The target is BgtE-20101, a protein of the powdery mildew fungus Blumeria graminis. Its site combines helical surface with nearby strands and loops, and the binder is a nanobody of 122 residues. Nothing here has been tested in the laboratory: all structures and all effects on binding are model predictions.

Target sequence: MKFLNVSLITTTLSLFTSFGAAQAGDEDIVVYDCFGTMFYLESVCQSALRAHQLGQTTINGYPTRYNAQGLNGPSPHKLFPMFPNVLVYGNQSRPKYFLIVDNDGYPQGMVHLYRETYHKCSRVDGQ

Starting nanobody: EVQLQASGGGLVQAGGSLRLSCAASGSTLGIYSMAWYRQSPGKERELVAKSLRTFTEYADSVKGRFTISNDAAKNTVDLQMNSLKPEDTAVYYCNARDILYPGPGGGRGGVWGQGTQVTVSS

Numbering runs sequentially along each chain rather than following an antibody scheme. Each trial makes one substitution in the nanobody, starting from the best design so far.

Trial 1 makes Ile31Gln in CDR1, where the isoleucine lies against target Leu41. It yields a binder predicted to grip the target less firmly than the starting design. The glutamine finds no stable partner, the pose moves, and packing on target Leu49, His52 and Asp104 is lost elsewhere. A polar amide is probably a poor match for the leucine's hydrocarbon surface.

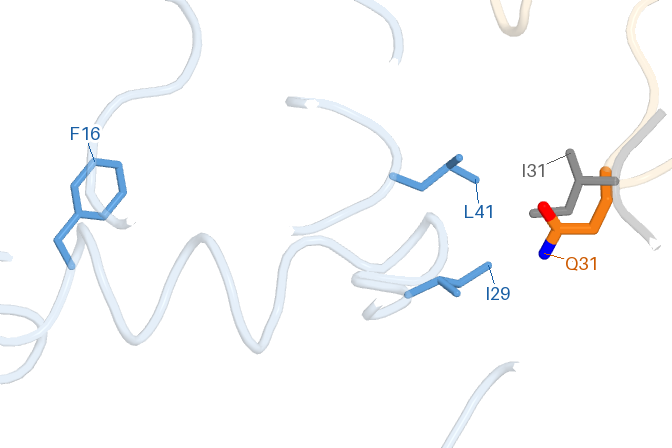
Ile31Gln is shown with the old side chain in gray, the new one in orange, and target Phe16, Ile29 and Leu41 in blue. The close-ups each come from a single predicted structure, whose polar contacts are dashed; the description keeps to bonds found in a majority of the models.

Trial 2 makes Tyr101Phe in CDR3, where the tyrosine rests on target Arg123. With this substitution, the modelled hold on the target is essentially unchanged, and it is not kept. In a shifted pose, the phenylalanine meets target Arg123 and Asp125, which suggests that the hydroxyl contributes little.

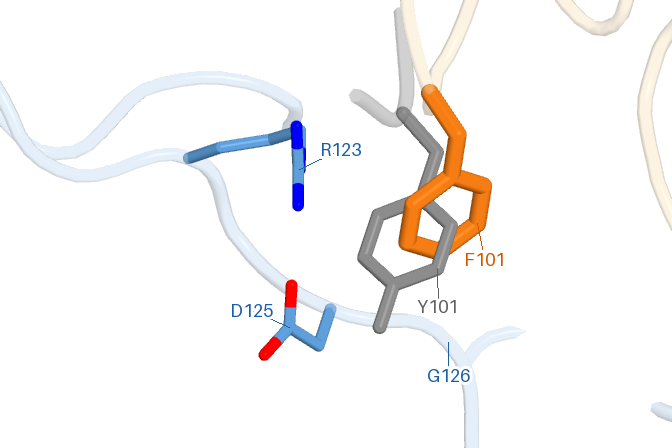
Tyr101Phe is shown with target Arg123, Asp125 and Gly126.

Trial 3 makes Thr54Gly in CDR2, removing a side chain that touches target Ala22. The variant does essentially nothing to predicted binding and is set aside. The glycine has no lasting contact, and binder Phe55 leaves target Glu42, so both contacts appear dispensable.

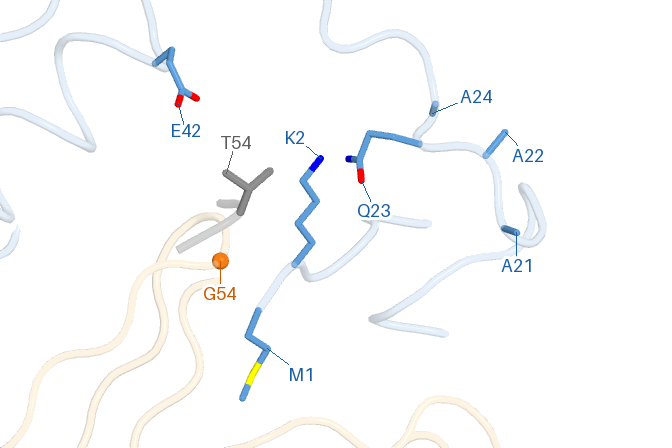
Thr54Gly is shown with target residues including Ala21, Ala22 and Glu42.

Trial 4 makes Leu100Ile in CDR3. The leucine packs against target Val31, and its backbone hydrogen-bonds to target Arg123. The variant is expected to bind about as strongly as the starting design, which remains the best so far. The pose shifts and the hydrogen bond disappears, but the isoleucine still covers Val31, so either hydrophobic shape seems adequate.

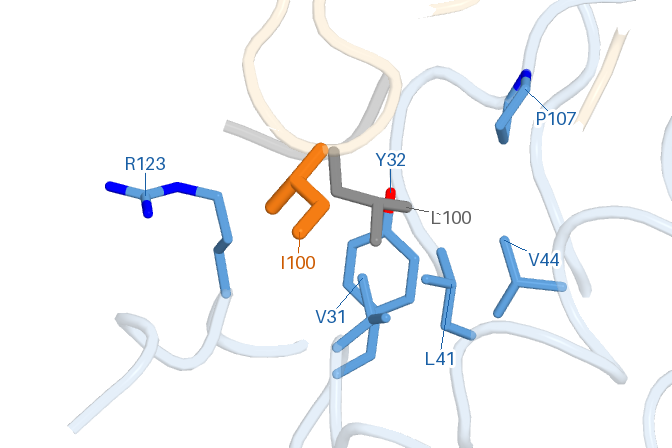
Leu100Ile is shown with target residues including Val31, Leu41 and Arg123.

Trial 5 makes Gly103Ala, at a CDR3 position with no consistent target contact. It yields a binder predicted to grip more firmly, and this becomes the best design so far. The alanine only grazes target Asn72, but the pose changes: binder Gly105 forms a backbone hydrogen bond with target Gly73, and framework Asn70 and Val77 settle on target Phe19, while binder Pro102 leaves target Arg123. Alanine allows fewer backbone conformations than glycine, so it may help by steadying this glycine-rich loop.

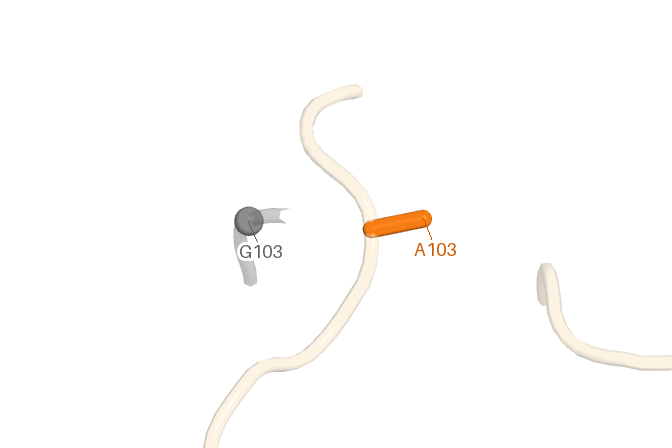
Gly103Ala is shown with the old binder laid onto the new pose and no target residue near enough to be drawn.

Trial 6 makes Tyr101Lys on the Ala103 design, again replacing the ring that lies on target Arg123. The predicted hold tightens, and the substitution is carried forward. The lysine itself hardly reaches Arg123. In the altered pose, binder Ile31 and Pro102 regain target Leu41 and Arg123, and the backbone of binder Ala103 hydrogen-bonds to target Asn72, although binder Arg97 loses salt bridges to target Asp102 and Asp104. Since phenylalanine was neutral, giving up the ring may let neighboring residues seat better, but the lysine's own contacts do not explain the gain.

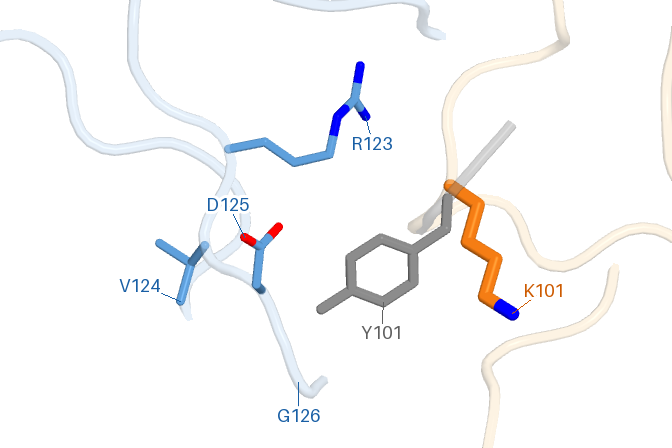
Tyr101Lys is shown with target Arg123, Val124, Asp125 and Gly126.

Trial 7 makes Leu52Met in CDR2, where the leucine sits on helical Cys45 and Leu49 of the target. The variant reduces predicted binding and is dropped. Methionine keeps both partners and adds target Tyr106 and Pro107, so lost contacts are not the explanation. Its longer, more flexible chain may cost more to fix in place than a compact leucine.

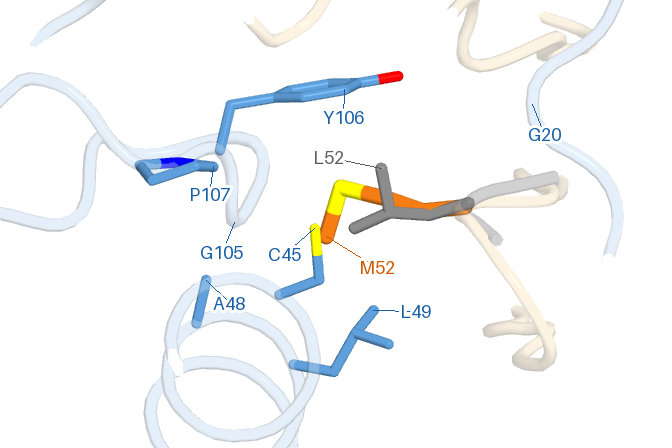
Leu52Met is shown with target residues including Cys45, Leu49, Tyr106 and Pro107.

Trial 8 makes Ala35Glu in CDR1, where the alanine just brushes target Tyr106. The variant is predicted to bind far less strongly than the best design so far. The glutamate hydrogen-bonds to Tyr106, but framework Tyr37 and Leu47 lose their contacts with target Asp104, including the tyrosine's hydrogen bond. Partly burying a carboxylate near that aspartate is likely to be costly, even though binder Arg97 regains its salt bridge to it.

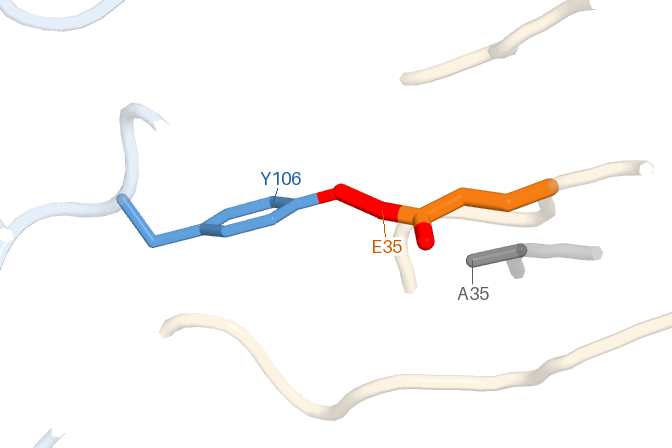
Ala35Glu is shown with target Tyr106.

Trial 9 makes Thr54Phe, at a position that by now has no steady target partner. It yields a binder predicted to grip far less firmly, and threonine stays. The ring lands on target Glu42, and binder Ala103 exchanges its hydrogen bond with target Asn72 for one with Gly73. Given that glycine was tolerated, the likely problem is a bulky nonpolar group crowding a charged residue.

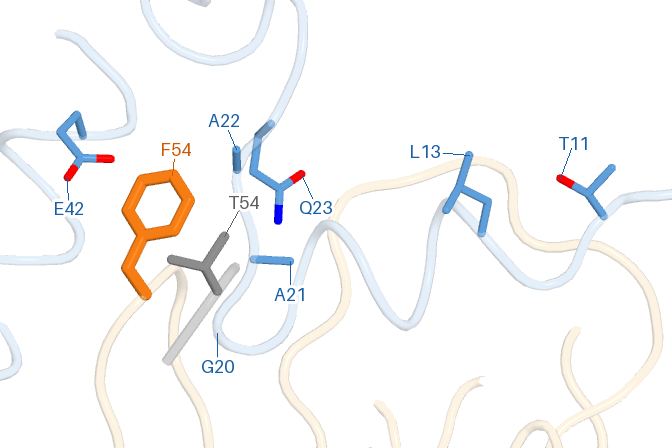
Thr54Phe is shown with target residues including Gly20, Ala22 and Glu42.

Trial 10 makes Ser33Leu in CDR1, where the serine both packs against and hydrogen-bonds to target Tyr106. The predicted hold loosens greatly, and the substitution is rejected. No reliable pose emerges, so the new contacts are unknown. Leucine cannot replace the hydroxyl's bond and is probably too large for the space.

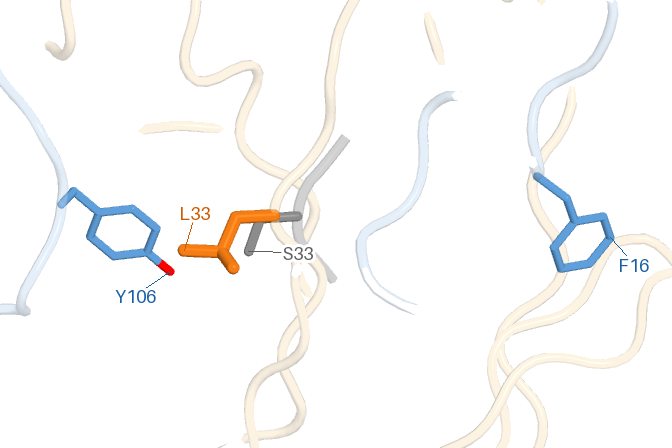
Ser33Leu is shown with target Phe16 and Tyr106.

Trial 11 makes Phe55Tyr in CDR2, where the ring covers target Gln46 and Leu49. The variant reduces predicted binding and is not kept. The tyrosine retains that packing and adds hydrogen bonds to target Glu42 and Gln46, while binder Ala103 again switches from target Asn72 to Gly73. The contacts give no clear cause, though the new bonds may not repay the loss of water from these polar groups.

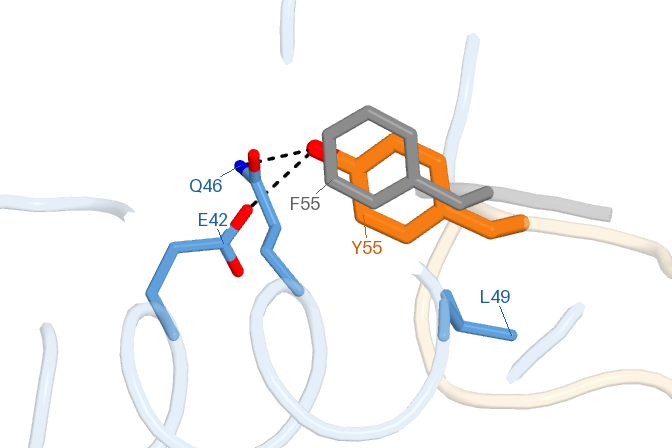
Phe55Tyr is shown with target Glu42, Gln46 and Leu49.

Trial 12 makes Ser33Thr, returning to the serine that hydrogen-bonds to target Tyr106. The variant is expected to bind far less strongly, and serine is retained. As with leucine, the complex cannot be modelled with confidence. Threonine still has a hydroxyl, so its extra methyl group appears to be the obstacle.

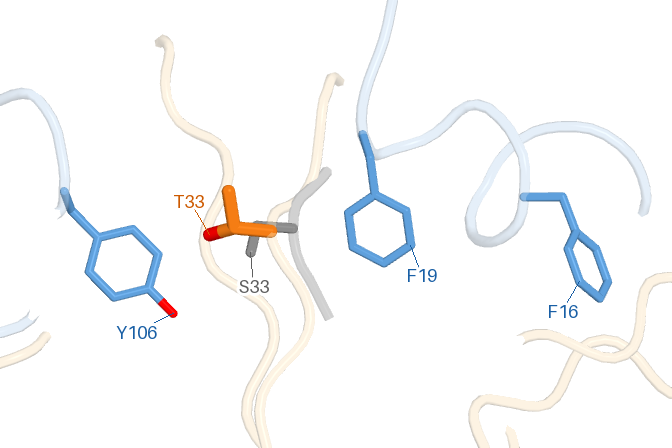
Ser33Thr is shown with target Phe16, Phe19 and Tyr106.

Trial 13 makes Gly105Pro in CDR3, where the glycine shares a backbone hydrogen bond with target Gly73. It yields a binder predicted to grip more firmly, which becomes the best design so far. The proline lightly touches the target loop from Gly70 to Gly73. Its neighbors now form the backbone hydrogen bonds, binder Pro104 with target Gly73 and binder Gly106 with target Leu71 and Gly73. The rigid ring plausibly holds CDR3 in a shape suited to this pairing.

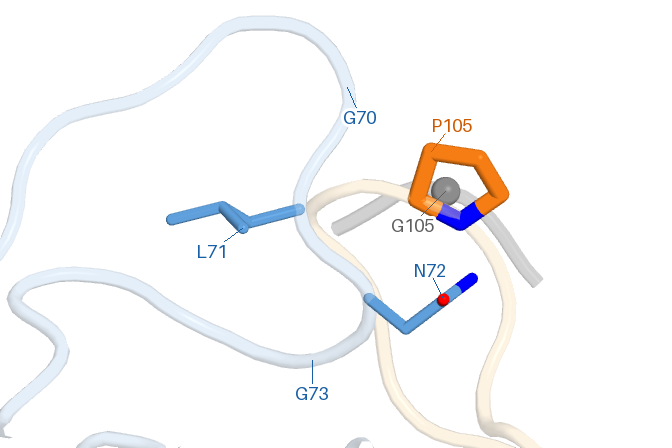
Gly105Pro is shown with target Gly70, Leu71, Asn72 and Gly73.

Trial 14 makes Glu57Arg in CDR2 of the Pro105 design. The glutamate lies against target Leu49, His52 and Gln53 and hydrogen-bonds to the histidine. The modelled hold loosens greatly, so glutamate stays. Arginine still touches His52 and Gln53 but lacks the hydrogen bond, and in the shifted pose neither it nor binder Leu52 packs on target Leu49. The histidine seems to favor an acceptor over a long, positively charged donor.

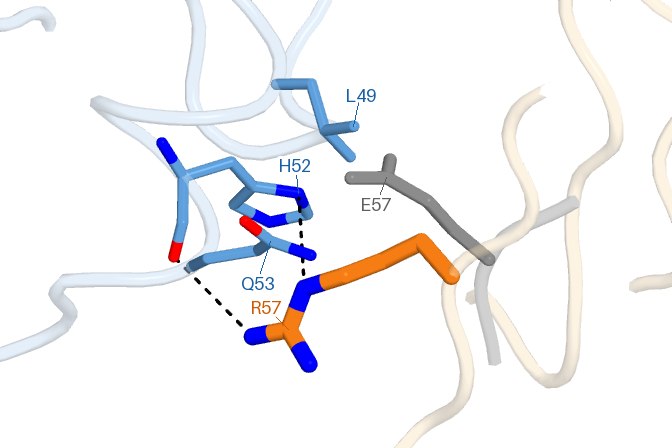
Glu57Arg is shown with target Leu49, His52 and Gln53.

Trial 15 makes Arg53Ile in CDR2, where the arginine contacts target Ala22, Leu41 and Cys45 and forms a salt bridge with target Glu42. The variant does essentially nothing to predicted binding and is not adopted. The pose adjusts, and the isoleucine packs against Leu41, Glu42 and Cys45. Nonpolar contact apparently makes up for the missing salt bridge.

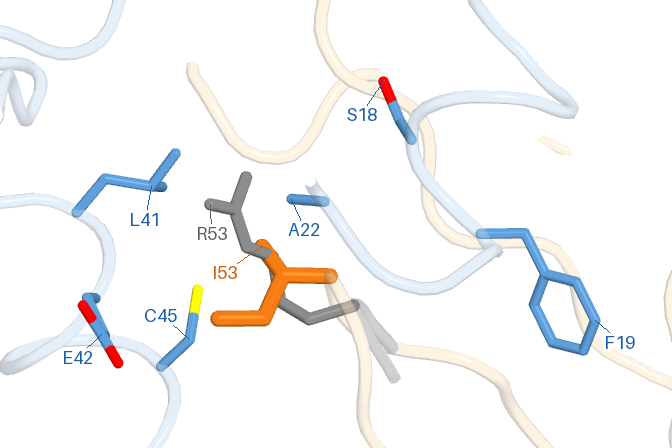
Arg53Ile is shown with target residues including Ala22, Leu41, Glu42 and Cys45.

Trial 16 makes Ser33Thr again, now with Pro105 present and the serine still bonded to target Tyr106. The variant is predicted to bind less strongly than the best design so far, though the penalty is smaller than before. This time a pose is obtained, in which the threonine only skims Tyr106 and makes no hydrogen bond. This supports the inference that an added methyl prevents the close approach serine achieves.

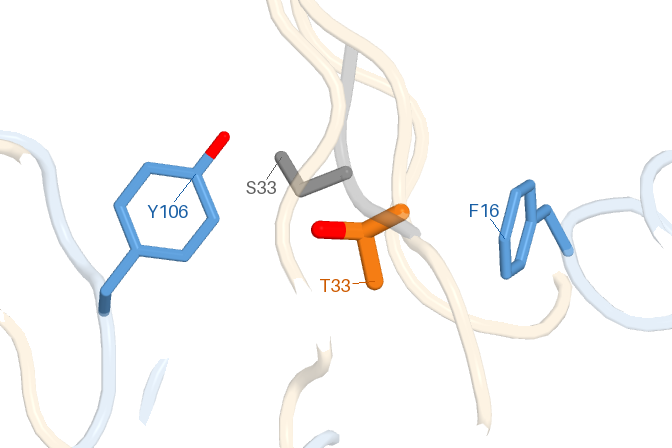
Ser33Thr is shown with target Phe16 and Tyr106.

The best design overall is that of trial 13, carrying Tyr101Lys, Gly103Ala and Gly105Pro, all in CDR3. It is predicted to bind far more strongly than the starting nanobody, and its interface is modelled with confidence.

Final nanobody: EVQLQASGGGLVQAGGSLRLSCAASGSTLGIYSMAWYRQSPGKERELVAKSLRTFTEYADSVKGRFTISNDAAKNTVDLQMNSLKPEDTAVYYCNARDILKPAPPGGRGGVWGQGTQVTVSS

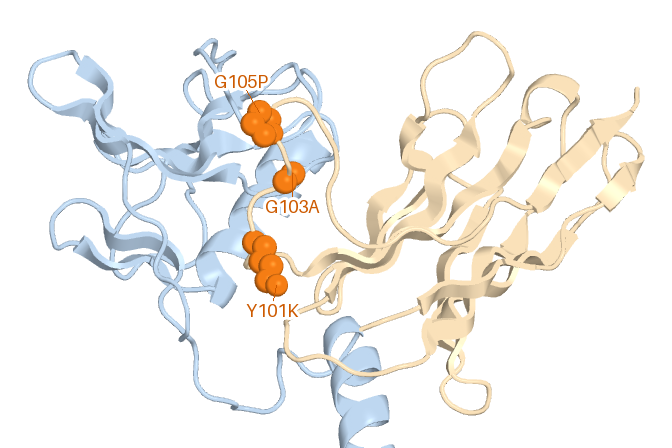
The whole final complex is shown with the target in pale blue, the binder in pale orange, and side chains that differ from the start as orange spheres.

The predictions favor a close fit around target Tyr106 and Asp104. Binder Ser33 hydrogen-bonds to the tyrosine, with Lys50, Arg97 and Ile99 packed against it, while binder Tyr37, Leu47 and Arg108 engage the aspartate. Anything larger than serine at position 33, or a glutamate in place of Ala35, is best avoided.

Along the target helix from Leu41 to Gln53, the predictions favor nonpolar Ile31, Leu52 and Phe55 on the binder, with Glu57 as a hydrogen-bond partner for target His52. Position 53 accepts arginine or isoleucine, and position 54 should stay small. Extra contacts from a longer or more polar side chain do not reliably help.

In CDR3, the predictions favor leucine or isoleucine at position 100 against target Val31, and lysine over an aromatic ring at 101. They also favor alanine at 103 and proline at 105 over glycine, probably because a less flexible loop pairs its backbone more readily with target Leu71, Asn72 and Gly73.